Editing a nanobody against a CYTH domain protein

A proline in a surface loop marks the centre of this site on a CYTH domain-containing protein from Planctomycetota. In the starting model, side chains from all three CDRs of the nanobody gather around it, while CDR3 and part of the framework also reach a nearby helix. All structures and binding effects here are computed rather than measured, and they may be mistaken.

Target sequence: MSAEIERVYLLRALPTPLPHGEVWRIDQGYLPLAPVAPYQLEGRLRRITHSDGSIEHIHTIKSGIGLVRQEIERSIDPETFAREWPRTIGRRLEKVRTRISVGDRLWEIDQFTQIPLVLAECELPSTDAPLDIPDWLAPFIVREVTEEPAFRNAELALRSGLLTGQ

Starting nanobody: QVQLQESGGGLVQAGGSLRLSCAASGSDSSFYLMGWYRQAPGKEREFVATIYIDGNPNYADSVKGRFTISRDNAKNTVYLQMNSLKPEDTAVYYCAVWDLDEVLLDPFAAYWGQGTQVTVSS

In silico complex, binder last:
Amino acid sequence: MSAEIERVYLLRALPTPLPHGEVWRIDQGYLPLAPVAPYQLEGRLRRITHSDGSIEHIHTIKSGIGLVRQEIERSIDPETFAREWPRTIGRRLEKVRTRISVGDRLWEIDQFTQIPLVLAECELPSTDAPLDIPDWLAPFIVREVTEEPAFRNAELALRSGLLTGQ
Amino acid sequence: QVQLQESGGGLVQAGGSLRLSCAASGSDSSFYLMGWYRQAPGKEREFVATIYIDGNPNYADSVKGRFTISRDNAKNTVYLQMNSLKPEDTAVYYCAVWDLDEVLLDPFAAYWGQGTQVTVSS
């Protein structure tokens, strides 16, 4: 288990120009909080499709809210993903993530595919670490949403499921 | 305020094609995202395709390679070209649009059309 410390910003649009970075297509879903059988998973499932078409399947358990969160993250096989994925119906989101290095910081720019939402995230080494906003990003920031529950991915996935039933 | 006019639905044989259109009126701002959703009898409404104002499209896996979404920003109109239609594509297709200014307050606040029936016979 490791701590994840990140700040999250709401953007008015995808930055233009957007610096070069690694691009992921992410399909993400949240499992029910109370598994009904001992072999069932809980937490979050993510399928990452890389630009070369390769696919990773990841299972994550997170706890905590806001700036600091605890997480355990593991690769899982495609068969496990396929078995558990149906259990995420109603709590899914889909986004395109661009990962951009700026000095010793990694910025992740998420453009959601089914709703008009763009978020920027940056993981920090400590809660008090300074964070300089890059010049290419600053004009697009509406506000920091790190502590806003409505912008947590689990909440966005639930609301997206209410929109589509998926 | 915003009004959506959908057209282009109908009955078609499997393997056939249809083109849906949805014209939006009644807003002074551009629509940041436009898209299509569908609902088959007895099923939940599901995502089909969306397209951002810059022309960046996104598709559900079930339609990728067969459907093409496009938009004409001057006419505030979104289109869905549906090729290689299958009986599983039978549904009411709904147009959805998101006003740029309202998105920043609530990214889930969409305007919805009344729907157009697409029926694909085997």

Numbering is sequential along each chain, with no antibody scheme applied, and the central target proline is P116. Every edit is on the binder, and each mutant is compared with the parent sequence, meaning the best design so far.

L104→V/F108→Y, both in CDR3, is predicted to destabilize the complex severely. In the parent sequence, binder L104 rests on target R12, and binder F108 lies against target I115, L156, R159 and S160. The shorter V104 meets target V142 instead and makes a backbone hydrogen bond to target R143. Y108 stays against L156 and R159 and bonds to the L156 backbone, but gives up I115 and S160. The new hydrogen bonds apparently do not compensate for the altered packing, though either edit could be responsible. The starting sequence is kept.

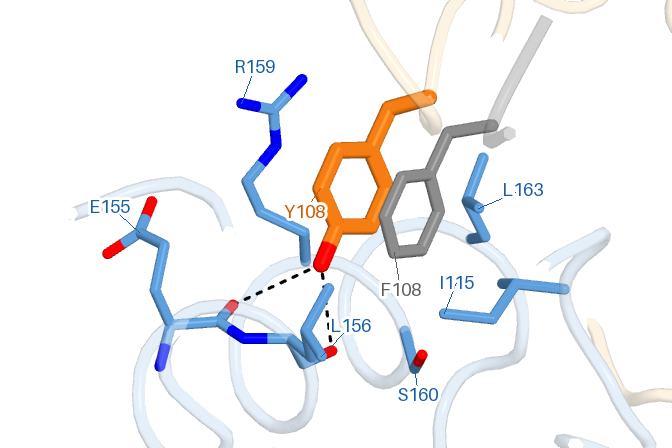
Binder F108→Y beside target I115, L156, R159 and S160, with the old side chain in gray, the new one in orange and target residues in blue. These views use one predicted model apiece and draw its polar contacts as dashes; the discussion ignores those that don't recur across predictions.

A110→P, in CDR3, brings a large predicted gain. The alanine has no lasting contact with the target, whereas the proline ring sits against L163 on the target helix. Elsewhere, binder Y32 gains a hydrogen bond to the backbone of target L14, and binder P107 leaves target L117. Proline offers the leucine more nonpolar surface and also restricts its own backbone, so both packing and a steadier loop may contribute. This mutant becomes the parent sequence.

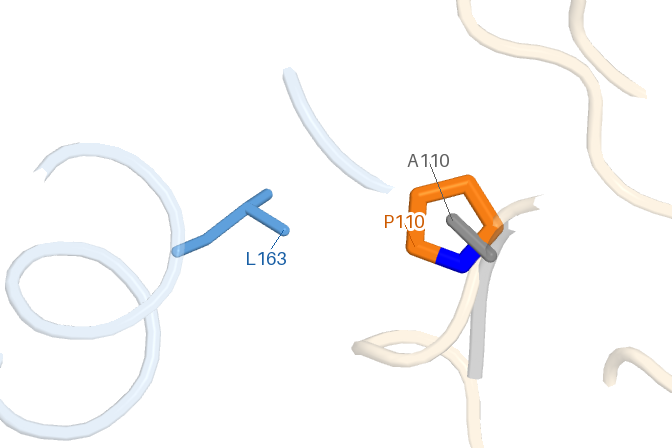
Binder A110→P next to target L163.

With L104→Y/F108→I, the modelled interface deteriorates sharply. Binder L104 now lies among target L10, R12 and V142 in the parent sequence, and binder F108 still spans target I115 and the helix. The mutant cannot be placed reliably on the target, so its contacts are unknown. Tyrosine may be too bulky at 104, or the branched isoleucine may fit poorly at 108. Both edits are dropped.

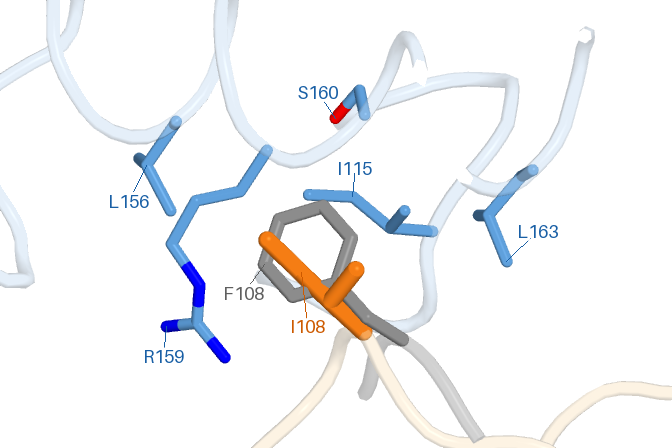
Binder F108→I with target I115, L156, R159, S160 and L163.

The CDR3 edit W98→F is strongly disfavored by the calculation. Both rings lie against target P116, and the only contact lost is elsewhere, between binder L104 and target V142. That hardly explains so large an effect. One possibility is that the broader tryptophan ring also supports the shape of CDR3. W98 stays.

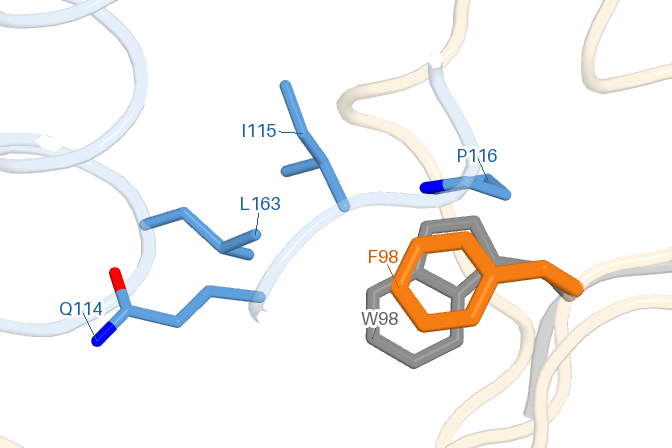
Binder W98→F near target Q114, I115, P116 and L163.

Y32→L/Y52→R, in CDR1 and CDR2, gives a large predicted loss. In the parent sequence, binder Y32 touches target A13 and P116 and hydrogen bonds to the L14 backbone. Binder Y52 lies against target Q111 and P116 and bonds to the backbone of target F112 and I115. The mutant removes both aromatic rings from around the proline and has no dependable bound arrangement. This pair alone cannot show which edit does the damage, and neither is kept.

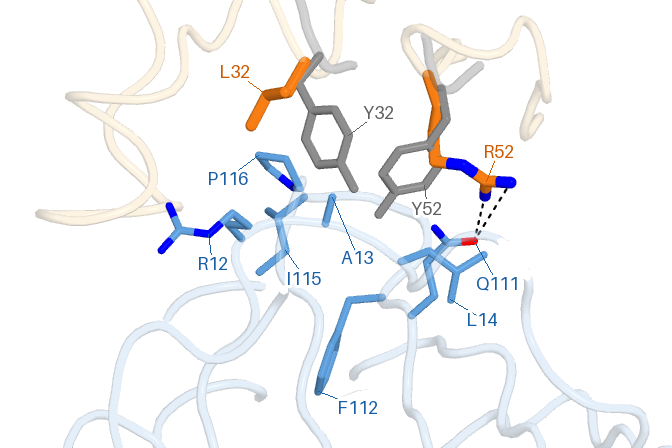
Binder Y32→L and Y52→R with target A13, L14, Q111, F112, I115 and P116.

Y52→R on its own is predicted to impair binding greatly. Again the nanobody finds no trustworthy placement, so this edit suffices for a large loss even with Y32 intact. Tyrosine supplies a flat ring to set against target P116 and a rigidly held hydroxyl for the loop backbone. Arginine can donate hydrogen bonds, but its flexible, charged side chain probably cannot reproduce that geometry. The parent sequence is unchanged.

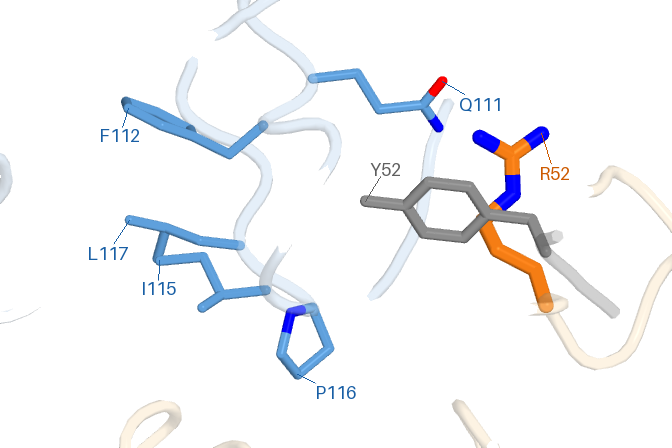
Binder Y52→R beside target Q111, F112, I115, P116 and L117.

Y32→A is predicted to stabilize the complex. The tyrosine's contact with target A13 and its hydrogen bond to the target L14 backbone disappear, and the alanine only grazes target P116. The contacts do not account for the gain, although removing a bulky ring might let neighboring residues settle more comfortably. A side chain that touches the target is not necessarily helping. A32 joins P110 in the parent sequence.

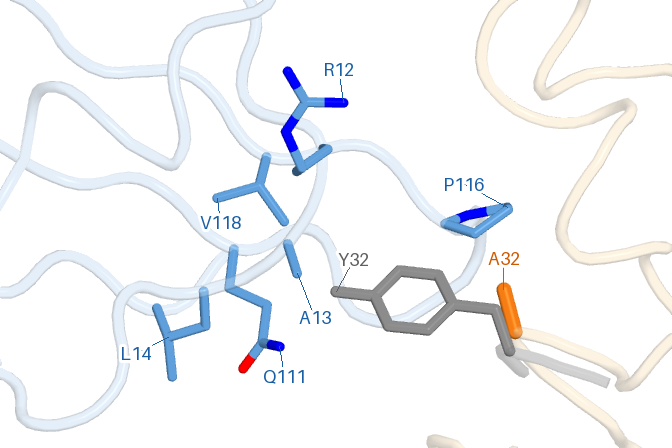
Binder Y32→A with target R12, A13, L14 and P116.

For Y52→F/L104→W, the predicted loss is large. No reliable complex emerges for inspection. Phenylalanine retains the ring at 52 but lacks the hydroxyl that bonds to the backbone of target F112 and I115. Tryptophan needs much more room than the leucine lying among target L10, R12 and V142. Either is a plausible cause, so the value of the hydroxyl remains an inference. The mutant is set aside.

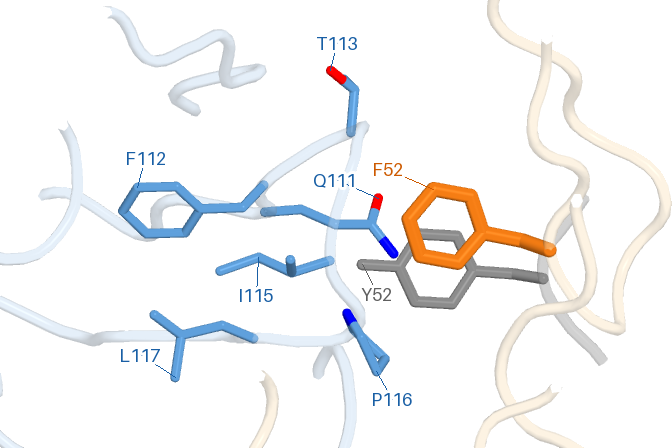
Binder Y52→F near target Q111, F112, T113, I115, P116 and L117.

The calculation heavily disfavors P107→D in CDR3. The binder proline rests on target P116, while the aspartate finds no steady partner. Its neighbor F108 also shifts, leaving target I115 and S160 for L117. New contacts from binder Y37 to target L163 and from binder Y52 to the target L117 backbone do not rescue the mutant. Replacing a rigid, nonpolar ring with an unpaired charge probably costs both packing and loop shape. P107 is retained.

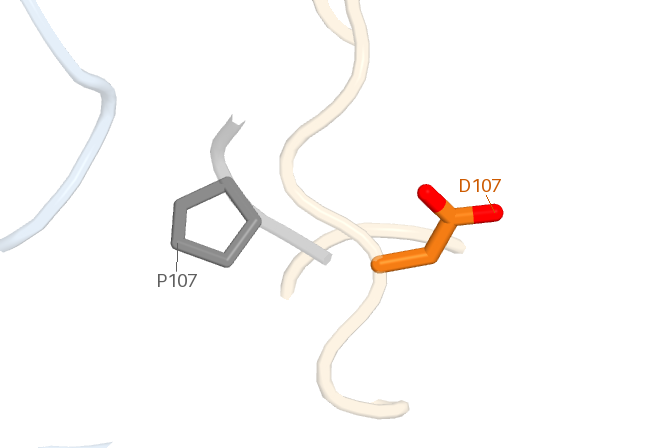
Binder P107→D, with the old binder laid onto the new pose and no target residue close enough to draw.

N58→Y/F108→K, in CDR2 and CDR3, is predicted to improve binding. Binder N58 touches only target T113, whereas Y58 extends across target V96, Q111 and T113 and hydrogen bonds to Q111. K108 surrenders the phenylalanine's packing and just brushes target R159. Elsewhere, binder R45 and Y52 gain hydrogen bonds to the backbone of target L163 and L117, respectively, and the backbone of binder L104 bonds to target R143. The salt bridge from binder D106 to target R159 is lost, as are the contacts of binder L104 with target V142 and binder P107 with target P116.

The tyrosine's wider reach looks the likelier source of the gain, but neither edit is tested alone. An aromatic ring at 108 is evidently dispensable in this combination, which casts some suspicion on the L104 edits in the earlier pairs. Both Y58 and K108 enter the parent sequence.

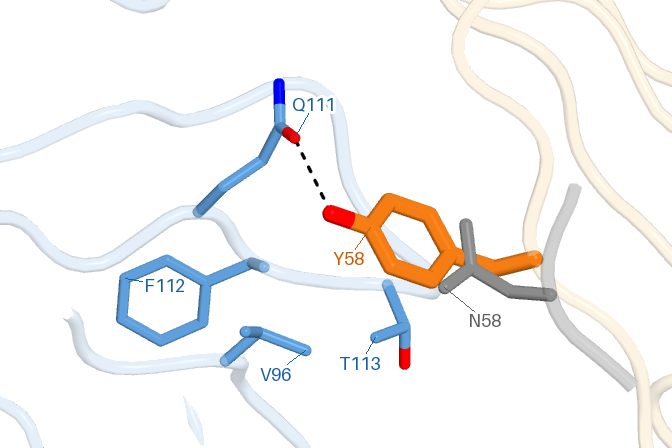
Binder N58→Y beside target V96, Q111, F112 and T113.

W98→L makes the modelled interface deteriorate badly. In the current parent sequence, the tryptophan touches both target P116 and L163, linking the loop and the helix. With leucine, the nanobody's position on the target becomes uncertain. Together with the phenylalanine result, this suggests that being nonpolar is not enough here and that the size and shape of the indole matter. The edit is discarded.

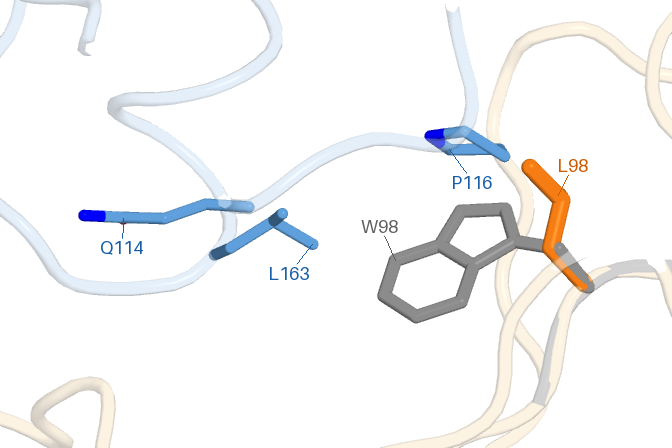
Binder W98→L laid onto the earlier design's pose, with target Q114, P116 and L163.

L33→G, in CDR1, comes out as a predicted loss. The leucine covers target I115 and P116, while glycine scarcely reaches P116. The surroundings rearrange: binder A32 meets target P116, binder V103 moves from P116 to L117, and binder Y37 loses its hydrogen bond to the target Q114 backbone. Removing the side chain probably leaves a nonpolar gap that its neighbors cannot fully close. L33 stays.

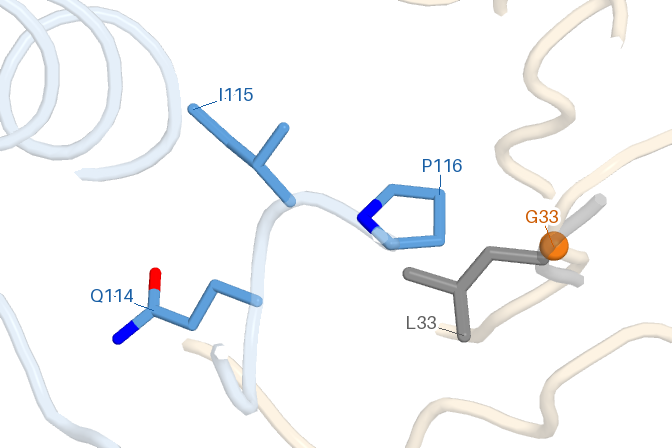
Binder L33→G next to target Q114, I115 and P116.

D54→V, in CDR2, is predicted to destabilize the complex greatly. The aspartate has no persistent target contact, and the mutant yields no reliable placement, so contacts offer no explanation. Aspartate often supports tight turns that suit a β-branched valine poorly, and such a turn might position nearby binder Y52. The parent sequence keeps D54.

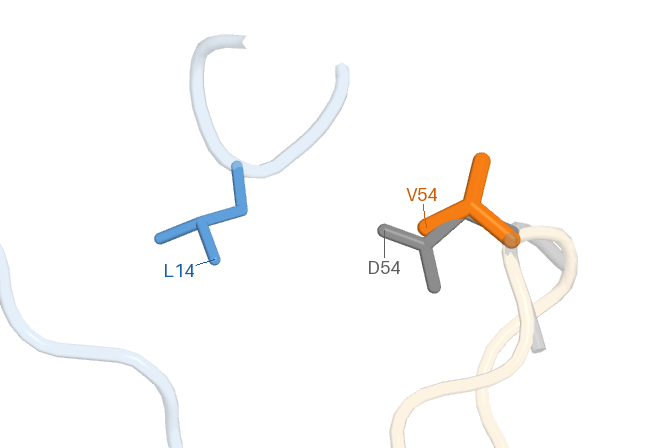
Binder D54→V with target L14.

L33→F is strongly disfavored by the calculation. Where leucine fits against target I115 and P116, phenylalanine leaves the bound arrangement unresolved. The larger, stiffer ring may crowd the target loop. Since glycine also loses, though less, this position appears to prefer a nonpolar side chain of medium size. The edit is not carried forward.

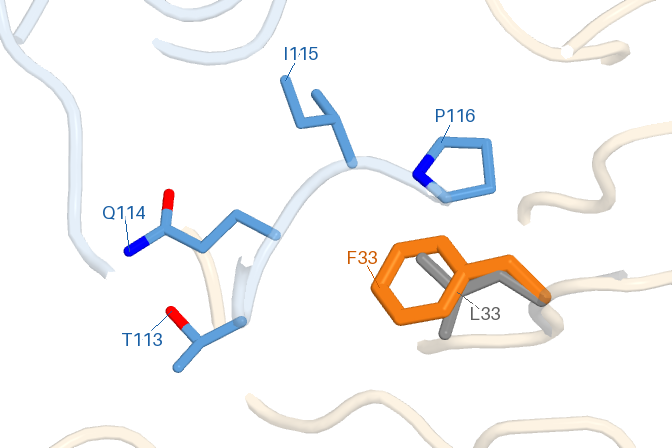
Binder L33→F laid onto the earlier design's pose, near target T113, Q114, I115 and P116.

W98→M/V103→M, both in CDR3, is predicted to impair binding severely. Both original side chains lie against target P116, with W98 also reaching target L163, and the mutant's contacts cannot be established. Flexible methionines may be poor substitutes for these more rigid shapes. The other edits at 98 make the missing tryptophan a likely cause, leaving the effect of V103→M unknown. Neither edit is kept.

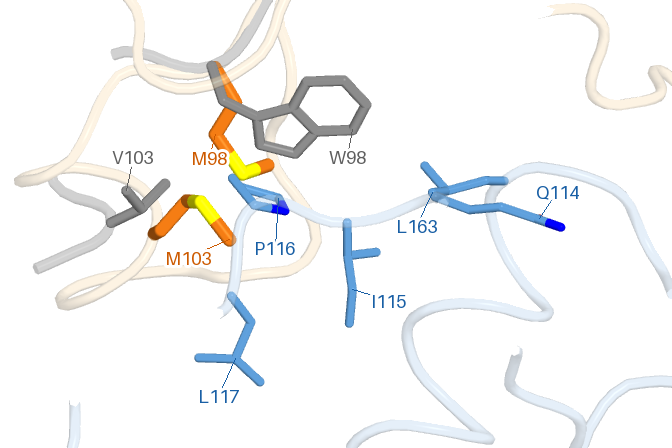
Binder W98→M and V103→M laid onto the earlier design's pose, with target Q114, I115, P116, L117 and L163.

The best design overall carries Y32→A/N58→Y/F108→K/A110→P. It shows a large predicted gain over the starting nanobody, and its interface is modelled with confidence.

Final nanobody: QVQLQESGGGLVQAGGSLRLSCAASGSDSSFALMGWYRQAPGKEREFVATIYIDGNPYYADSVKGRFTISRDNAKNTVYLQMNSLKPEDTAVYYCAVWDLDEVLLDPKAPYWGQGTQVTVSS

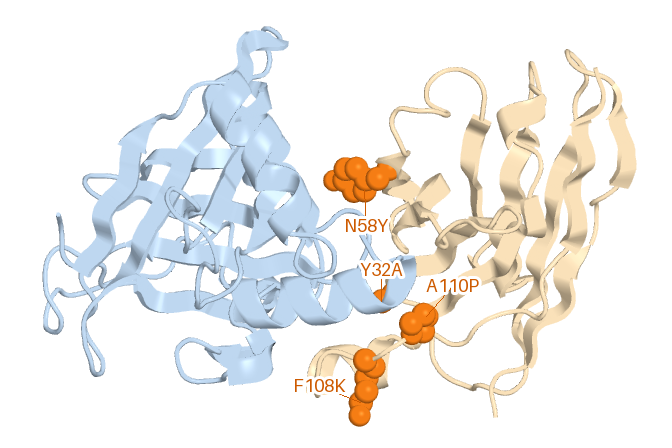
The whole final complex, with the target in pale blue, the binder in pale orange and the side chains that differ from the start as orange spheres.

The predictions favor a binder that surrounds target P116 with closely fitting side chains and hydrogen bonds to the backbone around it. On the binder, that means tyrosine at 52 for its ring and probably its hydroxyl, tryptophan at 98 to span P116 and L163, and a medium-sized leucine at 33, with V103 alongside. Binder Y37, T50 and N56 add hydrogen bonds to the same stretch of the target, although no edit tests them.

Around this core, the calculation favors binder prolines at 107 and 110, which in the final model face the target's helical surface, including L156 and L163. It prefers a small alanine to tyrosine at 32. It also favors tyrosine at 58, lying over target V96, Q111 and T113, in combination with lysine at 108.

The predictions argue against shrinking binder W98, putting arginine at 52 or aspartate at 107, and making L33 much smaller or larger. Binder L104 is safest left alone, since every mutant that changes it loses, though always with a second edit present. They also favor keeping binder D54, whose replacement by valine brings a large predicted loss even though it makes no steady contact with the target.